Engineer: The target is a bacterial thioesterase domain-containing protein.

Target sequence: MSTPNPAYLDAVRDLVRHGSYPHLLGMELTELEPDRCVVGLEVAERHLQPYGIVHGGVLASLLDTATFWAAFVRLPHDTGLVNVDLKLNYLEAVPPNAGRLLTEGRCIRPGRTLSYTEAYVRDAAGRLIAHATSTVMALPGKGLPIDLPKFLD

Starting minibinder: HTLSAVERIREYLEDNDDYDELYDLLLKMYRIYYNYYGEDDFDYDTFIDEAVDVLKEDFGLDGYDEDDLREFLREFFEENEDELNFARR

This is the structural model for those sequences.
């Protein structure tokens, strides 16, 4: 596989950091590499559901984001992608004082058209909070509007 | 009696119990593709290229001639035109 351009990857992380929905929730794409990504989120009061634990929808948003970006880097410059599905398992409740959640996305089988990804939400102690799998589909011509080479070769 | 290439592809999928899964996946892929590109940017030939890739990578048909896979897919989508028209509405 061609070597990813660090400047391109930095631009992607900036784009996600300043995106409307990631900003709304406070999600940050902190690591991005071939077949792997990490999404960070600091638990805040706005994430809580009526019983005072983190809303399952926040966990779903982390998993959807991580399963998506885990398949992104190896795709051509002009190619975007979309999750075809997302199957989630909620394993542990997250208290309001949990601090930082880290969600690792992995591409378990890359493909030119369909890639199969998974993601894991963990708390600061490394406890597995939630898990998901996803099929993601490549969308030729729908790449990000980043005027930099995606690969150094 | 000799089976056509399309008939051999269909038989392979049915023998592996994959036809229903492929059917559901292809319709879903078509709907997603059409929704993201829209009528103005939807390119049927490009979509068929992606569907050929799925047949080869995900359904074990990498040993089949690509023209035969394209013919299978075109017949598949022609046979299901009403379902595809409903999905676009």

Analyst: All structures and binding effects here are computed, not measured, and may be mistaken.

Engineer: What is your verdict on Asp53Asn with Glu57Asp in the binder: a help, a hindrance, or neither?

Analyst: A predicted help, so both carry forward. In helix 3, Asn53 gives up a salt bridge to the target's Arg112 but keeps its hydrogen bond to Thr113. The shorter Asp57 switches its salt bridge from the target's Arg109 to Arg112, still bonding to that residue's backbone. This pairing may fit the loop better, though neither mutation can be credited alone.

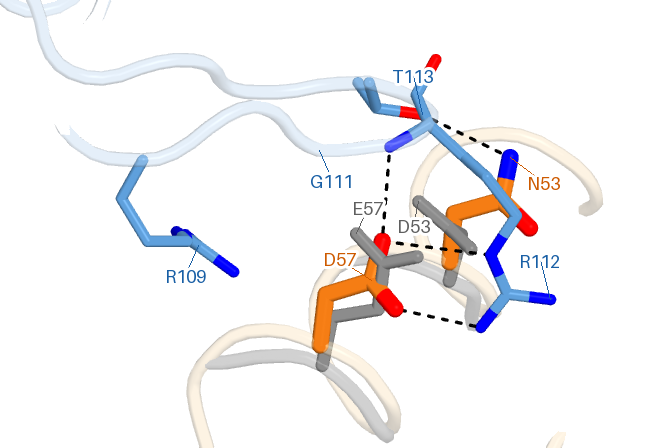
Asp53Asn and Glu57Asp near the target's Arg109, Arg112 and Thr113, with old side chains gray, new ones orange and target residues blue. Only one of the repeated predictions is pictured each time, with dashes for its possible hydrogen bonds; the text counts only contacts that most of the models share.

Engineer: Say we add Met29Leu and Tyr33Phe. Gain, loss, or no real change?

Analyst: A predicted gain, and both stay. In helix 2, Met29 rests against the target's Met137, whereas Leu29 also reaches Val84 and Leu114. Phe33 keeps Met137 but loses the tyrosine's contacts with Leu139 and Pro140 and its hydrogen bond to the Ala138 backbone. Fuller coverage of these hydrophobic strands plausibly outweighs those losses.

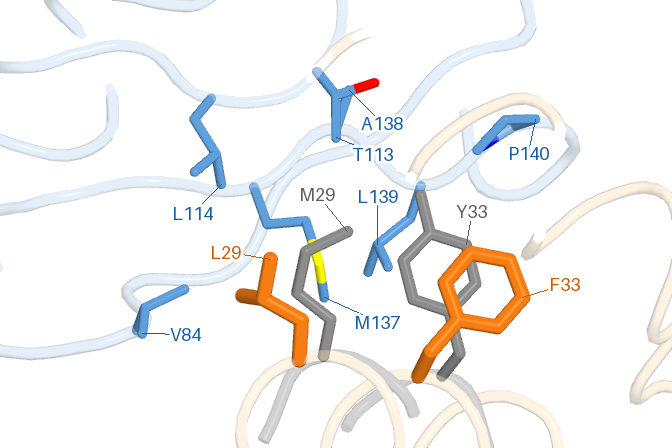
Met29Leu and Tyr33Phe beside the target's Val84, Leu114, Met137 and Ala138.

Engineer: Is Glu50His with Asp58Asn harmful or helpful?

Analyst: Harmful, the prediction says. In helix 3, His50 adds contacts with the target's Met137 and Ala138. But neutral Asn58 loses the aspartate's salt bridge to the target's Arg109 and hydrogen bond to Tyr116, which probably costs more than the histidine offers.

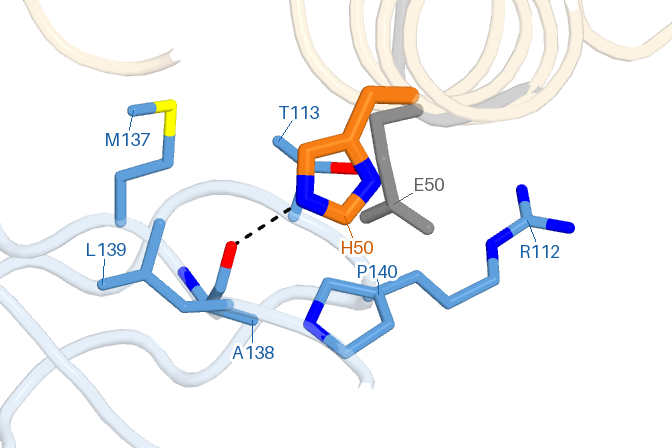
Glu50His near the target's Thr113, Met137, Ala138 and Pro140.

Engineer: Suppose someone swaps in Tyr36Asp and Val54Ile. Is that an upgrade?

Analyst: No, more of a wash in the model, so neither is kept. Asp36 still touches the target's Leu139 and adds a backbone hydrogen bond to Lys142. Ile54 meets the same target residues as valine, Thr113 and Leu114, so its extra carbon finds no new partner.

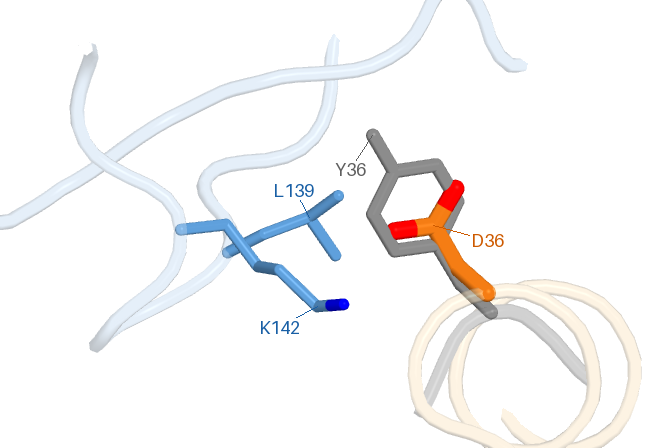
Tyr36Asp beside the target's Leu139 and Lys142.

Engineer: Could Tyr37Ile with Asp58Val boost affinity?

Analyst: No, predicted binding drops sharply. In the best design so far, Tyr37 lies against the target's Leu139 and Lys142 and hydrogen-bonds to the Pro140 backbone, while Asp58 holds Arg109 and Tyr116. Neither replacement side chain can make those polar bonds. The variant cannot be placed reliably, so its new contacts are unknown.

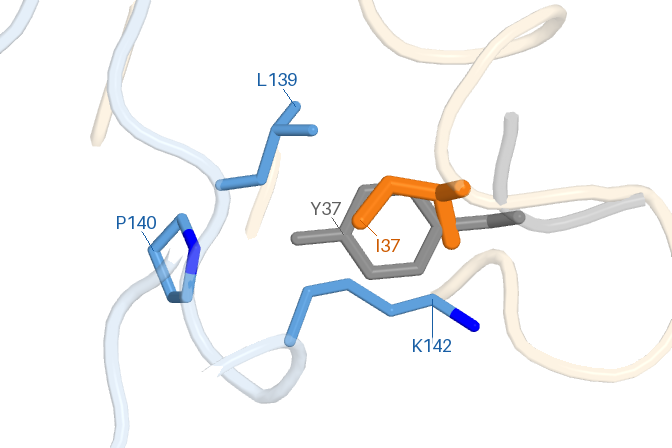
Tyr37Ile with the target's Leu139, Pro140 and Lys142.

Engineer: How do you judge Leu29Arg with Glu50Ile: help, hindrance, or neither?

Analyst: A large predicted hindrance, with no trustworthy bound arrangement. Arginine would bring a charge among the target's Val84, Leu114 and Met137, a likely penalty. Ile50 also cannot form a side-chain hydrogen bond to the target's Thr113, but the two effects cannot be separated.

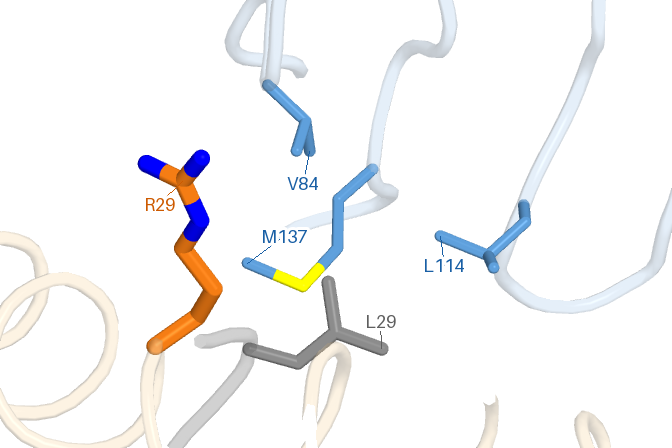
Leu29Arg, overlaid on the earlier design's pose, among the target's Val84, Leu114 and Met137.

Engineer: Say we introduce Asp57Gln and Asp58Gln. Gain, loss, or little change?

Analyst: A large predicted loss. The glutamines still hydrogen-bond to the target, Gln57 to the Pro110 backbone and Gln58 to Arg109. However, the aspartates' salt bridges to Arg112 and Arg109 vanish, as does one from the binder's Asp62 to Arg112. Polarity alone seems a poor substitute for negative charge here.

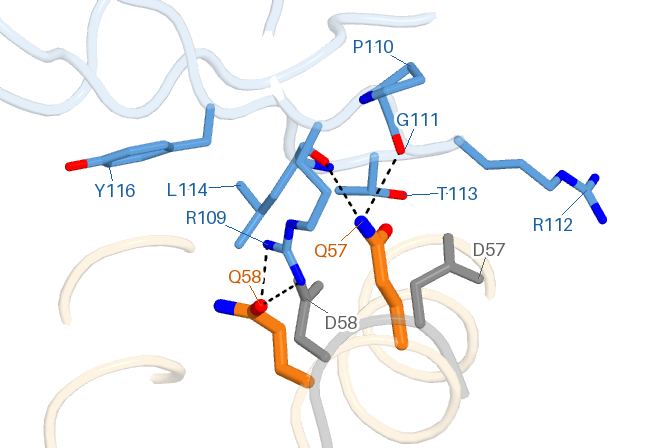
Asp57Gln and Asp58Gln facing the target's Arg109, Pro110, Arg112 and Tyr116.

Engineer: Is Tyr37Leu with Lys56Arg helpful or harmful?

Analyst: Harmful, by prediction. Leu37 still touches the target's Lys142 but loses Leu139 and the hydrogen bond to Pro140, and the binder's Ile32 slips off Met137. Arg56, like lysine, puts a positive charge near the target's Arg112. The missing tyrosine seems the likelier cause.

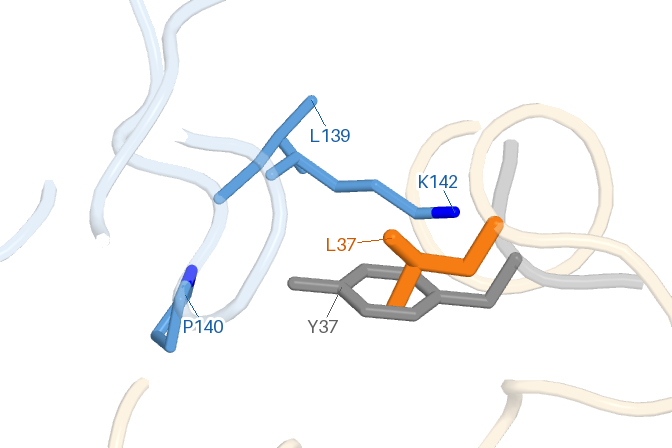
Tyr37Leu near the target's Leu139, Pro140 and Lys142.

Engineer: Suppose we use Lys28Val and Thr46Val. Would that be an upgrade?

Analyst: No, a predicted wash, and neither is kept. Val28 only grazes the target's Val84, which the longer lysine leans against, while Val46 sits closer to the target's Pro140 than threonine does. These small shifts may cancel.

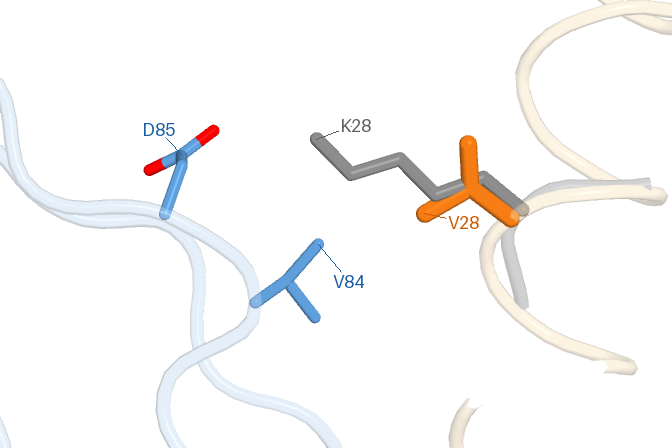
Lys28Val beside the target's Val84 and Asp85.

Engineer: Could Lys28Leu with Asp57Arg strengthen binding?

Analyst: No, it is expected to weaken it greatly. Leu28 keeps contact with the target's Val84. Arg57 forfeits the salt bridge to the target's Arg112 and brings positive charge next to Arg109, while other binder contacts with Met137 and Thr113 loosen. The charge reversal is the likely culprit.

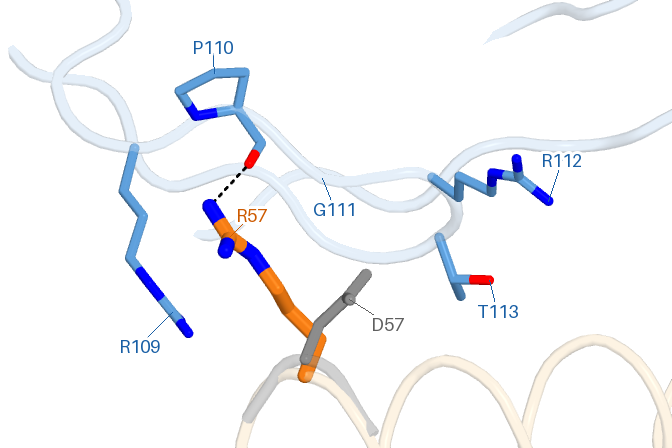
Asp57Arg near the target's Arg109, Pro110 and Arg112.

Engineer: Your verdict on Leu29Phe with Asp57Gln: help, hindrance, or neither?

Analyst: A major hindrance in the model. Phe29 touches the target's Thr113 and Met137 but leaves Val84 and Leu114, perhaps because the ring fits poorly. Gln57 bonds to the target's backbone, yet the salt bridges from binder positions 57 and 62 to Arg112 disappear again. Either mutation could contribute.

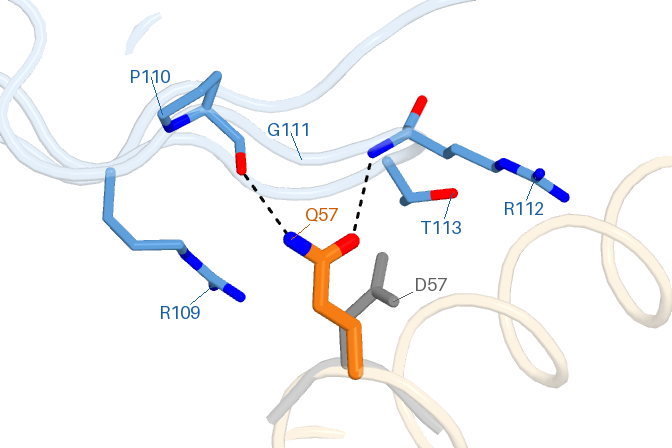
Asp57Gln beside the target's Arg109, Pro110 and Arg112.

Engineer: Say we make Ile32Leu and Asp58Tyr. Gain, loss, or no real change?

Analyst: A steep predicted loss. Leu32 keeps the target's Val84 but loses Met137. Tyr58 finds no lasting partner, abandoning the target's Arg109, Leu114 and Tyr116, and the binder's Asp57 loses its backbone bond to Arg109. Bulk apparently cannot replace the small acid.

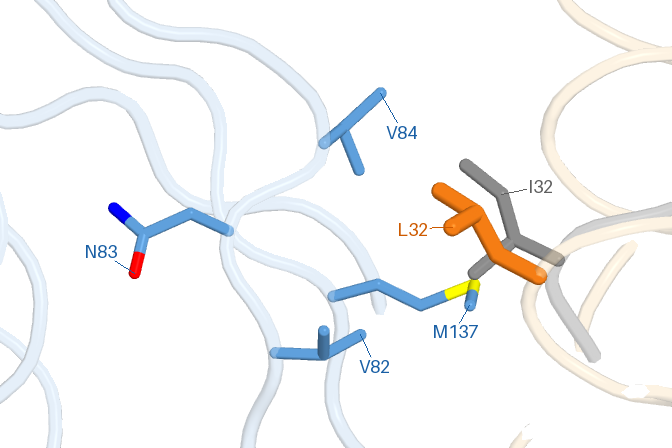
Ile32Leu near the target's Val82, Val84 and Met137.

Engineer: Is Ile32Met with Asp58Trp harmful or helpful?

Analyst: Very harmful, as computed. Met32 trades the target's Met137 for Val82 while keeping Val84. Trp58, like tyrosine, fails to settle against the target. Every variant replacing Asp58 has fared worse, which suggests its charge matters, although each carries another mutation too.

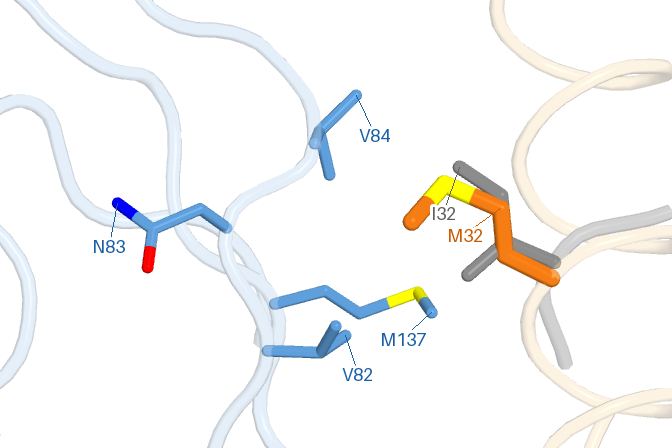
Ile32Met beside the target's Val82, Val84 and Met137.

Engineer: Suppose someone swaps in Glu50Ala and Ala51Met. An upgrade?

Analyst: Yes, a predicted upgrade, and both carry forward. Ala50 sheds the glutamate's side-chain contacts with the target's Thr113 and Pro140 but keeps the backbone hydrogen bond to Thr113. Met51 brushes the target's Thr113 and Met137, which alanine does not reach, and the binder's Phe33 gains Leu139. Less charge beside a hydrophobic surface may help, but the contacts do not fully explain the gain.

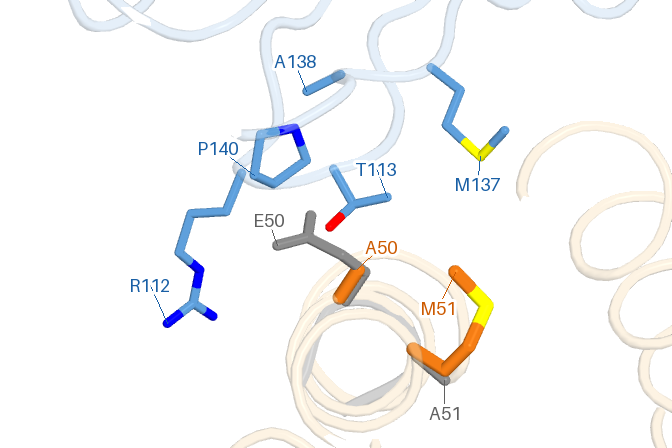
Glu50Ala and Ala51Met near the target's Thr113, Met137 and Pro140.

Engineer: Could Ile32Leu with Tyr36Phe boost affinity?

Analyst: No, predicted binding stays level with the best design so far, which stands. Leu32 touches the target's Val84 and Met137, as isoleucine does. Phe36 keeps the target's Leu139 and exchanges Val82 for Lys142. Leucine's apparent tolerance here points to Asp58Tyr as the main problem in its earlier pairing.

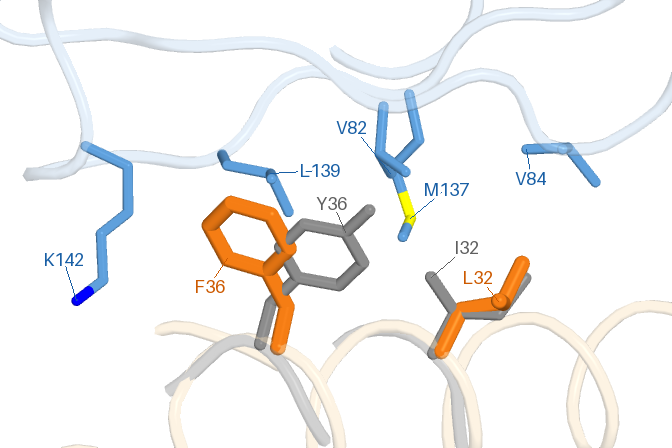
Ile32Leu and Tyr36Phe with the target's Val82, Val84, Met137, Leu139 and Lys142.

Engineer: And Ile32Leu with Lys56Glu: a help, a hindrance, or neither?

Analyst: Neither, really, by prediction, so they are not kept. Leu32 adds contact with the target's Val82. Glu56 turns a like-charge encounter with the target's Arg112 into a salt bridge, and the binder's Asn53 gains a hydrogen bond there. The contacts leave it unclear why this brings no benefit.

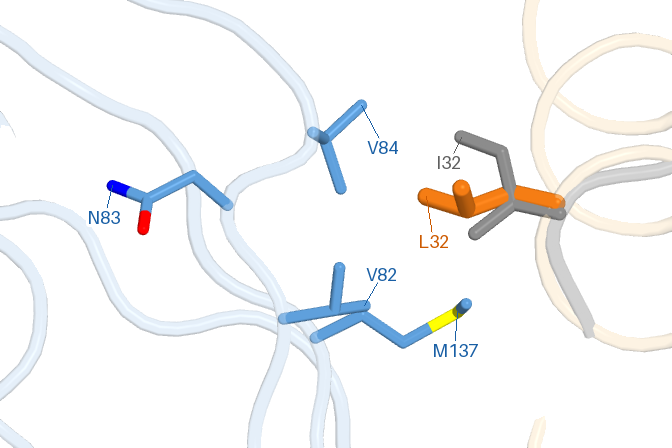
Ile32Leu against the target's Val82, Val84 and Met137.

Engineer: Which design comes out best overall?

Analyst: The one carrying Met29Leu, Tyr33Phe, Glu50Ala, Ala51Met, Asp53Asn and Glu57Asp. It is predicted to bind far better than the start, with a confidently modelled interface.

Final sequence: HTLSAVERIREYLEDNDDYDELYDLLLKLYRIFYNYYGEDDFDYDTFIDAMVNVLKDDFGLDGYDEDDLREFLREFFEENEDELNFARR

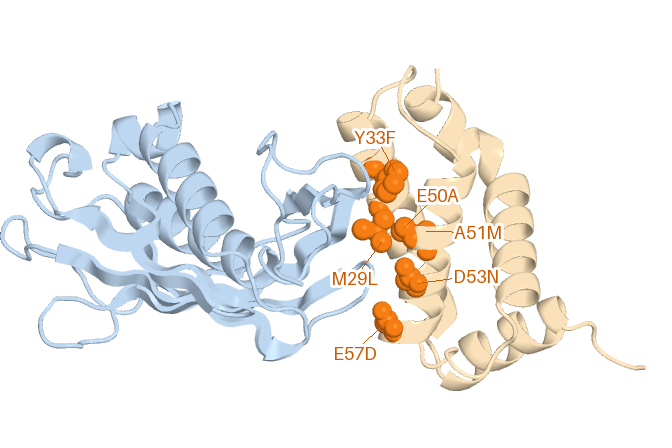
The whole final complex, with the target pale blue, the binder pale orange and side chains that differ from the start as orange spheres.

Engineer: What does this target want from a binder?

Analyst: The predictions favor a hydrophobic face alongside a small acidic patch, though paired mutations make each position's role an inference. On helix 2, Leu29, isoleucine or leucine at 32, and Phe33 cover the target's Val84, Leu114, Met137 and Leu139. The binder's Tyr37 supplies both a ring and a hydrogen bond to the target's Pro140 backbone.

On helix 3, the predictions favor aspartates at 57 and 58, facing the target's Arg112, Arg109 and Tyr116. Small Ala50 and polar Asn53 hydrogen-bond to the target's Thr113, with Met51 and Val54 adding nonpolar bulk nearby. Binder positions 28, 36, 46 and 56 appear more forgiving.

The predictions argue against arginine or phenylalanine at 29, aliphatic replacements for Tyr37, and above all giving up the negative charge at 57 or 58.